The binder covers a patch of phenylalanine, valine and leucine side chains, bordered by glutamates and exposed loop backbone, on a NUDIX hydrolase from Desulfobotulus. It is a 65-residue minibinder that meets this surface with its first and third helices. Every structure and binding outcome here comes from computation, and none from experiment.

Target sequence: MTEKTAYPIPAVGAVVFHENKVLLVKRGKAPAAGYWAIPGGKMRLGEGYGEAAEREIFEETGIRIRAGEVVWVMDLVEKDDQGRIIWHYLIVDVLGHYLEGEPRAGDDAREAAWISEEELENLCVSPDTLKMLAEVFGFGISV

Starting binder: QKKLSLVTLLIIAYLAAKELKARGPTEEDIEAFKEAVTKLFSENGVKPSKIERVLKVQEKILRRR

Backbone model:
């Protein structure tokens, strides 16, 4: 109960493309446990958001990237049944330029993989991730 | 040279749109962008229906204000 309304928590994600696929992880923890989403996590004190994205993607997937431009910003807010805020993340998503590596699950992710446009239809992917990929890049679209 | 992948093309179109957006594009600039993207995507084997969808996405970015 002690952290439900303290402050929004800054977080980052990265859109990483390689060989006609996007890097996704299957989340192991709330929020959205069991859903596939772009990899990412909380910023650390003193980190820039690009620096945090590079660290989080490597920790979660083993993939090394160079952080590029911000492509999306969103708030992810969850409330309890009384309307009280359980948590609030401010999420900055960057374009991550693939450098090297093969995806492997690490940290809090249960699975990590390169996912094609067609494969998106067969996975339980976060609606926020689907919306961003479609609206920024036209990747994966359901029209 | 080999055909560019769809993902490479999507990134190129996105970055080009952002660059053009930053300059305050005229209607002529937007039409030239659309022609350039259409030509590039077509030359790399992208289907017309996908090209149309990508152009709609990037035109929305160009006109946002």
């Amino acid at each position: 109960m002690t952290e439900k309304t303290a402050y929004p928590i800054p977080a980052v994600g990265a859109v990483v493309f390689h060989e006609n696929k996007v890097l996704l992880v299957k989340r192991g923890k709330a929020p959205a446990a069991g859903y596939w989403a772009i990899p990412g996590g909380k910023m650390r004190l003193g980190e820039g958001y690009g620096e945090a994205a590079e660290r989080e993607i490597f920790e979660e997937t083993g993939i090394r990237i160079r952080a590029g431009e911000v492509v999306w910003v969103m708030d992810l807010v969850e409330k309890d049944d009384q309307g009280r805020i359980i948590w609030h993340y401010l999420i900055v998503d960057v374009l991550g330029h693939y450098l090297e590596g093969e995806p492997r699950a690490g940290d809090d992710a249960r699975e990590a993989a390169w996912i094609s446009e067609e494969e998106l239809e067969n996975l339980c992917v976060s609606p926020d991730t689907l919306k961003m990929l479609a609206e920024v890049f036209g990747f994966g679209i359901s029209v | 040279q080999k055909k560019l992948s769809l993902v490479t093309l999507l990134i190129i179109a996105y970055l080009a749109a952002k660059e053009l957006k930053a300059r305050g594009p005229t209607e002529e600039d937007i039409e030239a962008f659309k022609e350039a993207v259409t030509k590039l995507f077509s030359e790399n084997g992208v289907k017309p229906s996908k090209i149309e969808r990508v152009l709609k996405v990037q035109e929305k970015i160009l006109r946002r204000r």

Each round edits the parent, meaning the best design so far. Edits are always made in the binder.

Round 1 makes K18->R and K50->A. K18 forms a salt bridge with target E69 and a hydrogen bond to the backbone of target V70, while K50 does the same with target E117 and G138. If these edits are the only differences from the parent, does predicted binding remain the same?

No, it decreases sharply, and the binder cannot be placed with confidence. Alanine can make neither of the lysine's bonds, and arginine may fit differently despite keeping the charge, so either edit could be responsible.

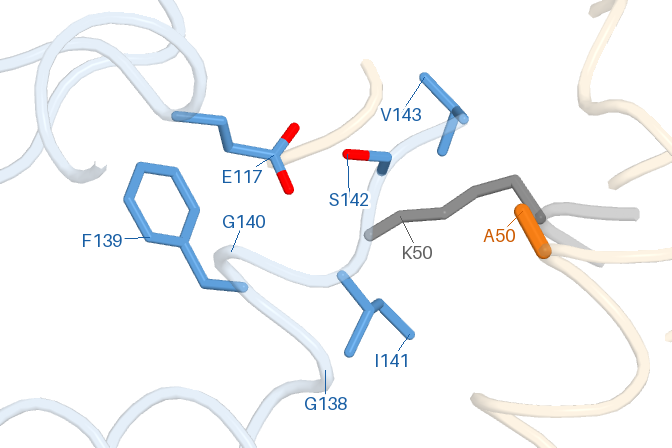
K50->A near target E117 and G138 to V143, with the old side chain gray, the new one orange and target residues blue. These views use one predicted model apiece and draw its polar contacts as dashes; a bond that most other predictions lack is treated as absent in the text.

Round 2 makes Q58->Y in the third helix, where the glutamine hydrogen bonds to the backbone of target V136. What is your best estimate: does the edit strengthen, weaken or preserve binding?

It weakens it, by the computed estimate, and no reliable pose emerges. A rigid tyrosine ring probably cannot put a hydrogen bond donor where the flexible glutamine does.

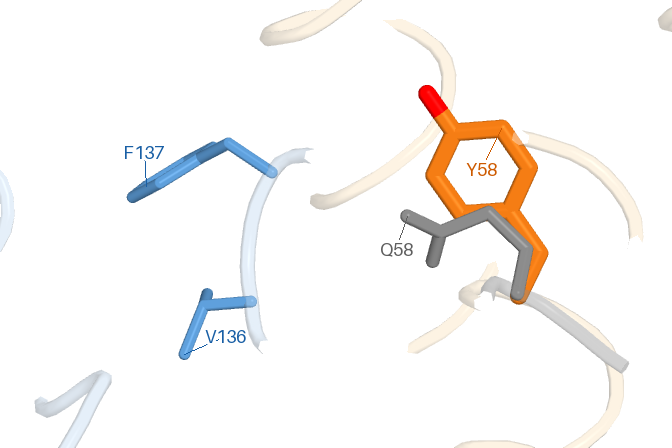
Q58->Y beside target V136 and F137.

Round 3 combines L6->S with K18->Y. L6 bonds to target N20 through its own backbone, and K18 engages target E69 and V70. Can you say whether the pair raises predicted binding?

It doesn't; it lowers it greatly, leaving the binder's position uncertain. Serine can still offer a backbone bond, so suspicion falls on the loss of positive charge beside target E69, though the two edits are not separated.

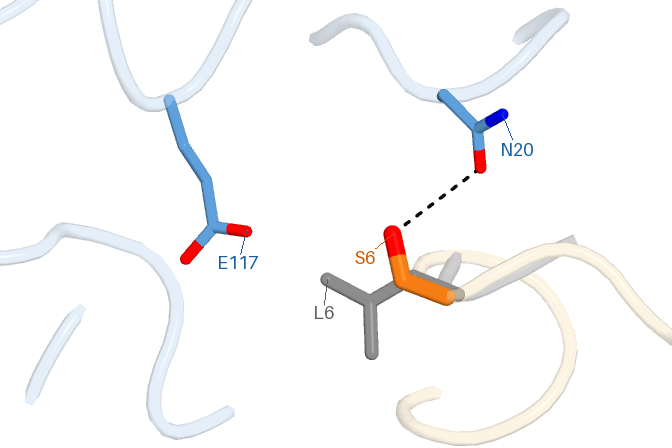
L6->S with target N20 and E117.

Round 4 makes I11->Y and V57->L. I11 rests against target F17 and L95, and V57 against target E135. Is this expected to raise, lower or preserve binding?

It lowers predicted binding by a wide margin, with no dependable arrangement of the complex. Tyrosine may be too large or polar for the isoleucine's hydrophobic site, and the longer leucine could also crowd the target.

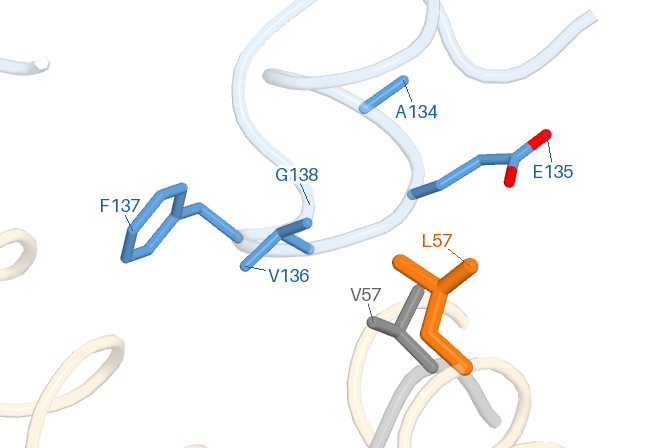
V57->L facing target A134 to G138.

Round 5 makes L6->A and L10->M. L6 has its backbone bond to target N20, and L10 lies against target F139. With only these differences from the parent, does modelled binding remain the same?

Yes, it remains about the same, and the parent stays. A6 keeps the bond and M10 still meets target F139. Elsewhere, binder R53 gains a salt bridge with target E117 and binder V57 reaches target V136, without evident benefit. The backbone bond apparently needs no leucine, and flexible, nonpolar methionine seems a fair substitute at position 10.

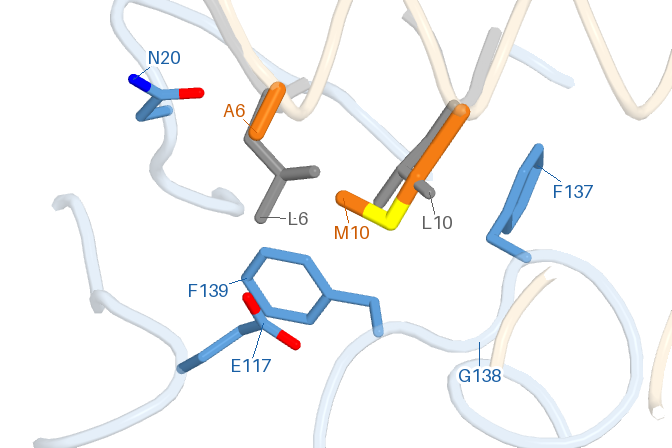
L10->M and L6->A with target N20, E117 and F137 to F139.

Round 6 pairs I11->W with V57->L. The isoleucine touches target F17 and L95, and the valine touches target E135. By your estimate, is binding strengthened, weakened or preserved?

It is much weakened in the prediction, which gives no trustworthy pose. A large ring may overfill the space at position 11, but both aromatic variants so far also carry V57->L, which could equally be the cause.

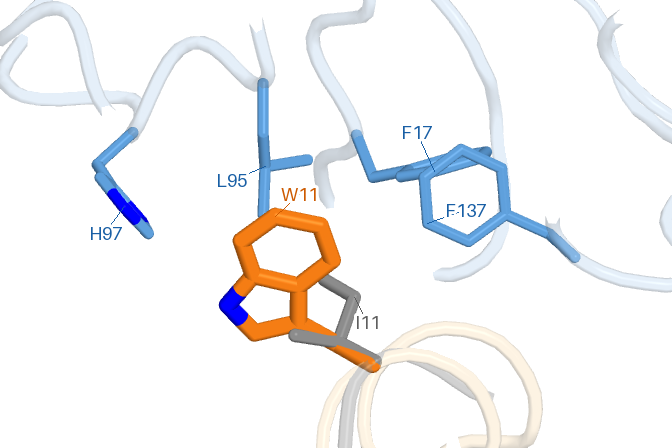
I11->W, laid onto the parent's pose, among target F17, L95, H97 and F137.

Round 7 makes V7->A and L10->F. V7 sits against target F17 and N20 and bonds to the latter through its own backbone, while L10 contacts target F139. Do these edits raise computed binding?

They don't; they lower it, and the binder's placement becomes doubtful. Alanine may leave a gap over target F17, or a stiff phenylalanine may not fit where leucine and methionine do.

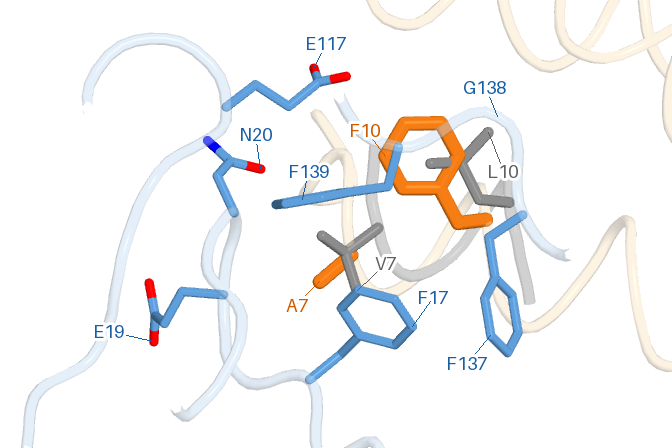
V7->A and L10->F near target F17, N20, F137 and F139.

Round 8 makes L6->K alone, at the residue whose backbone bonds to target N20. Does it raise, lower or preserve predicted binding?

It roughly preserves it, so the starting design remains the parent. K6 keeps the backbone bond and adds a salt bridge with target E117. That pairing may be worth little because water competes for the charges, and because binder K50 already pairs with this glutamate in the parent.

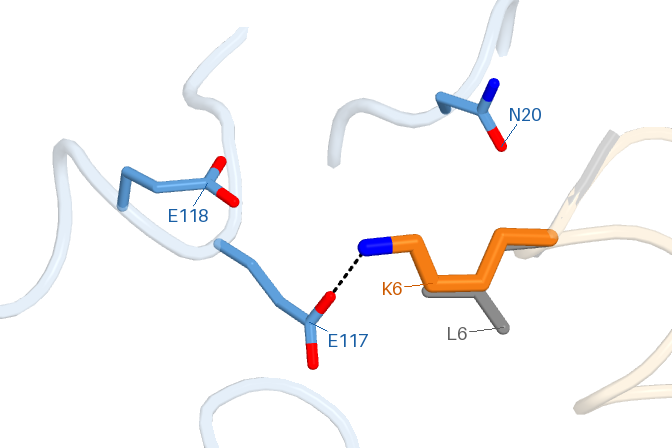
L6->K with target N20, E117 and E118.

Round 9 makes S5->P in the loop leading into the first helix, where the serine only grazes target N20. If this is the sole difference from the parent, does predicted binding remain the same?

No, it increases greatly, and this design becomes the parent. P5 itself still only brushes target N20. However, binder L10 now reaches target F137, binder K50 bonds to the backbone of target G140, and binder V57 meets target V136. Proline restricts the backbone, so it plausibly steadies the start of the helix and helps the whole binding face settle.

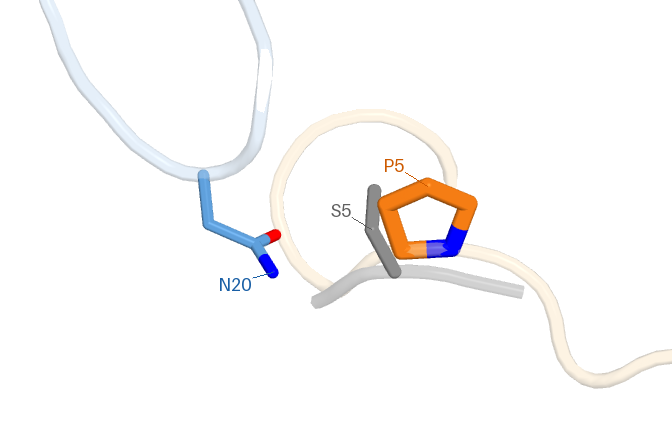
S5->P next to target N20.

Round 10 makes I11->L and Y14->M. In the new parent, I11 touches target F17, and Y14 nestles among target V71, V136 and F137. Would you estimate that the pair strengthens, weakens or preserves binding?

It weakens it severely, by the computed estimate, with no clear bound pose. Both replacements are hydrophobic, which suggests that shape matters too, whether that of the branched isoleucine, the flat ring or both.

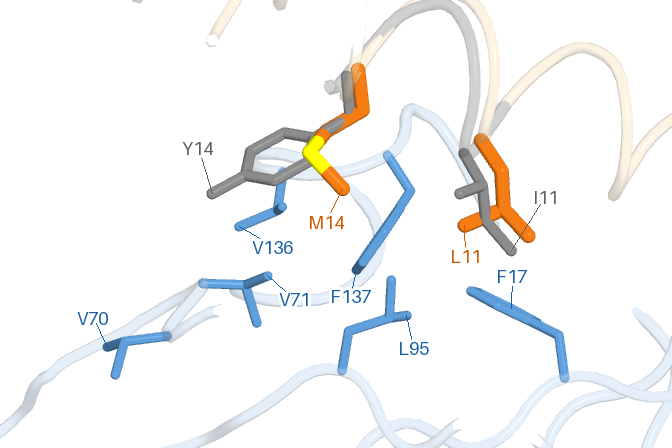
Y14->M and I11->L among target F17, V71, L95, V136 and F137.

Round 11 makes V7->R and Y14->W. V7 now lies against target F17, N20 and F139, and Y14 against target V71, V136 and F137. Can you say whether modelled binding rises?

It doesn't; it falls steeply, and the complex is too uncertain to interpret. Arginine would bring a long, charged side chain between two target phenylalanines, and tryptophan may be too wide for the tyrosine's place.

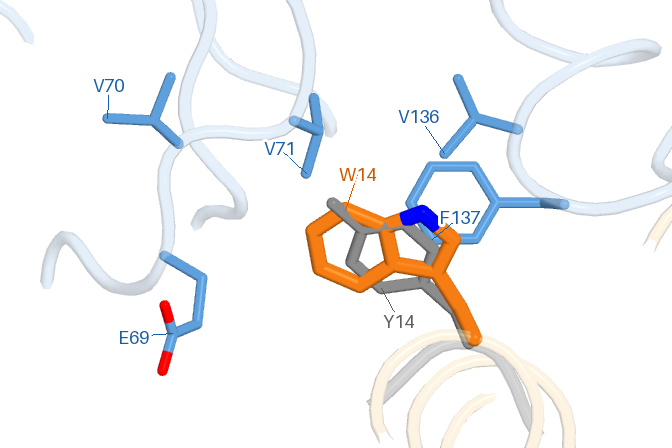
Y14->W with target E69 to V71, V136 and F137.

Round 12 makes L10->V and S49->K. L10 touches target F137 and F139, whereas S49, in the third helix, has no lasting contact with the target. Is predicted binding raised, lowered or preserved?

It is lowered a great deal, and no credible pose is found. Valine is shorter than leucine and less suited to a helix, so it may fail to reach the two rings. The added lysine could also contribute.

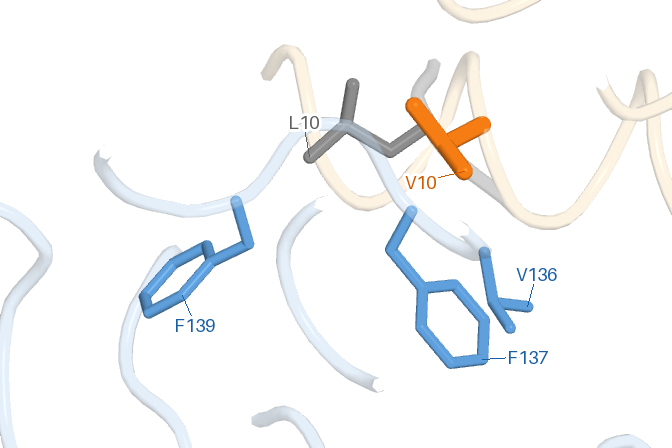
L10->V beside target V136, F137 and F139.

Round 13 makes P5->Y and I11->Y. P5 skims target N20, and I11 leans on target F17. With nothing else changed, is binding expected to remain the same?

No, it is predicted to decrease heavily, and the binder has no assured position. The pair removes a proline that helps on its own and again puts a ring at position 11, so both edits are plausible causes.

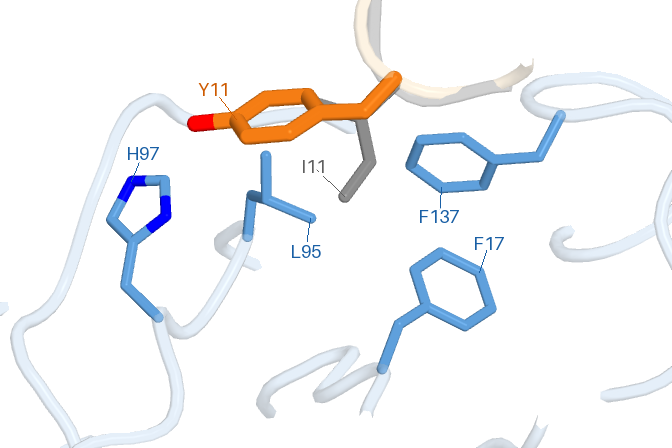
I11->Y near target F17, L95, H97 and F137.

Round 14 makes L6->I and S49->R. L6 supplies its backbone bond to target N20, and S49 has no regular partner on the target. What is your estimate: stronger, weaker or preserved binding?

Weaker, by this prediction. I6 keeps the bond and also presses against target N20, while R49 finds no steady partner. Two contacts gained in round 9 disappear: binder L10 with target F137, and binder K50 with target G140. The binder seems to sit differently, though the contacts do not reveal which edit moves it.

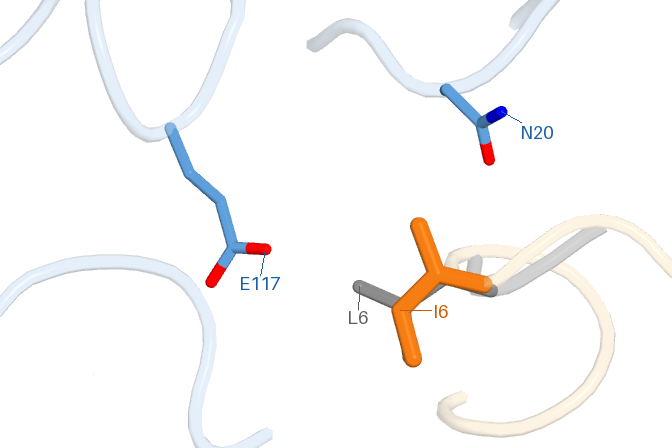
L6->I with target N20 and E117.

Round 15 makes Y14->F and I61->R. Y14 contacts target V71, V136 and F137, while I61 only just reaches target E135 and V136. Does the pair raise predicted binding?

It does, and both edits pass into the parent. F14 keeps the tyrosine's partners, and R61 hydrogen bonds to the backbone of target V136. Dropping a hydroxyl may suit this nonpolar site, and arginine has the length to reach a backbone carbonyl, but neither edit can be credited alone.

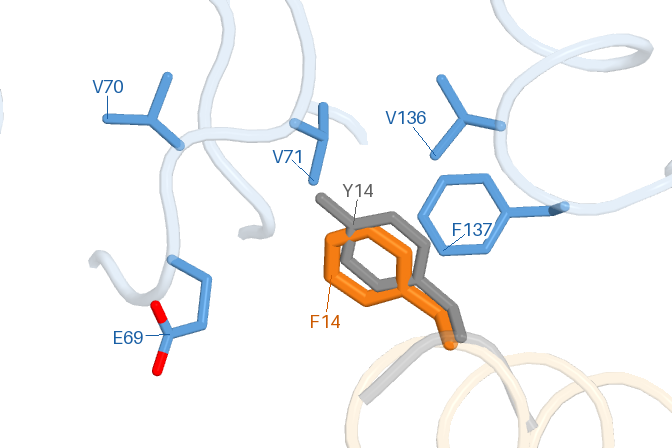
Y14->F among target E69 to V71, V136 and F137.

Round 16 makes V7->T and L55->V. V7 touches target F17, N20 and F139, with its own backbone bonded to N20, and L55 has no consistent target contact. Does this raise, lower or preserve computed binding?

It raises it substantially, and both edits are carried forward. T7 keeps the same neighbors, but its hydrogen bond now goes to the backbone of target N20. Threonine has nearly the shape of valine, so it probably retains the fit while offering a hydroxyl to the target loop. An indirect effect of V55, which also lacks steady contact, remains possible.

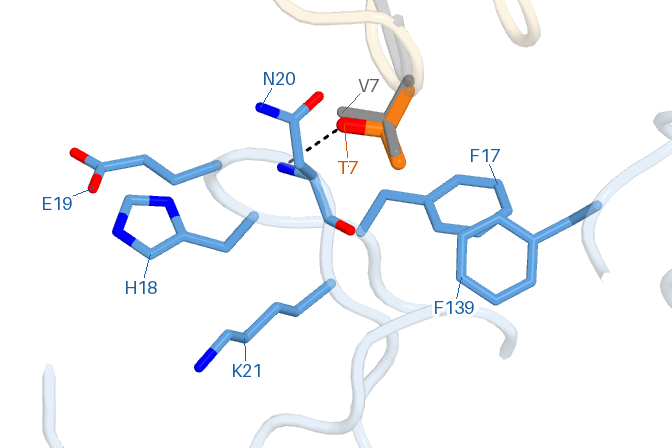
V7->T with target F17 to K21 and F139.

Round 17 makes F14->L and Q58->K. F14 sits among target V71, V136 and F137, and Q58 bonds to the backbone of target V136. If only these residues change, does predicted binding remain the same?

No, it decreases, and the parent stays. K58 keeps the bond, but L14 reaches only target F137. Binder R61 trades its hydrogen bond to target V136 for simple packing, while binder T7 gains a bond from its backbone to target N20. The likeliest explanation is that leucine covers less of the patch than a ring, although K58 may also disturb the nearby, like-charged R61.

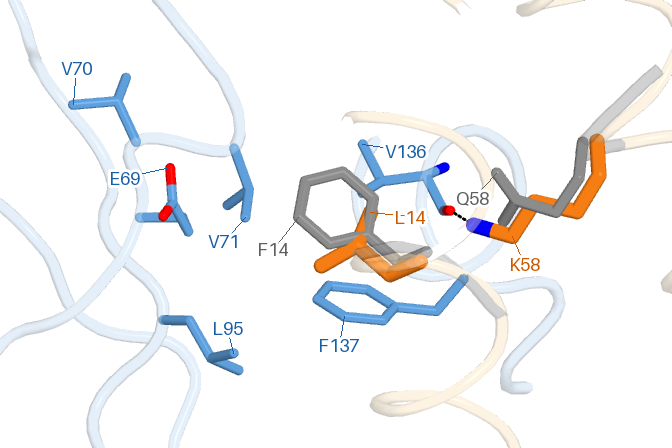
F14->L and Q58->K near target V71, L95, V136 and F137.

The best design overall comes from round 16 and carries S5->P, V7->T, Y14->F, L55->V and I61->R. It is predicted to bind far better than the starting design, with a confidently modelled interface.

Final binder: QKKLPLTTLLIIAFLAAKELKARGPTEEDIEAFKEAVTKLFSENGVKPSKIERVVKVQEKRLRRR

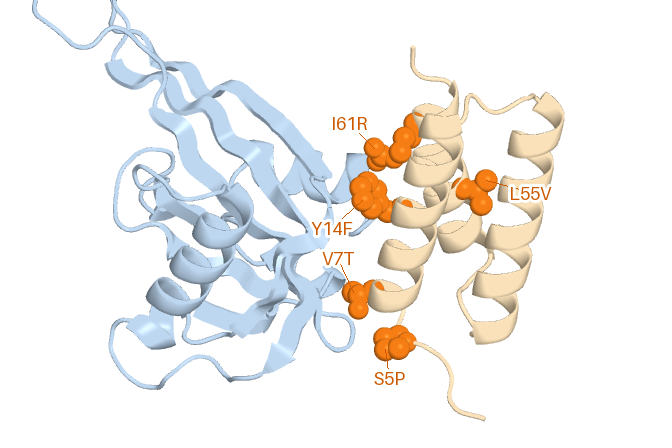
The whole final complex, with the target pale blue, the binder pale orange and side chains that differ from the start as orange spheres.

The predictions favor a closely fitted first helix over target F17, V71, L95, V136, F137 and F139. On the binder, that means a small branched residue at 7, with threonine in the best design, leucine or perhaps methionine at 10, isoleucine at 11 and a single aromatic ring at 14. Proline at 5, just ahead of this helix, is the only gain traced to one edit. Position 6 bonds through its backbone and tolerates alanine or lysine.

Around that core, the favored design uses long polar side chains. Binder K18 and K50 pair with target E69 and E117 and bond to nearby target backbone, while binder Q58 and R61 bond to the backbone of target V136.

The predictions argue against tyrosine at binder position 58. Less certainly, because the edits come in pairs, they also discourage replacing K18 or K50, and using alanine or arginine at 7, valine or phenylalanine at 10, leucine or large rings at 11, tryptophan or a ringless side chain at 14, positive charge at 49, or leucine at 57.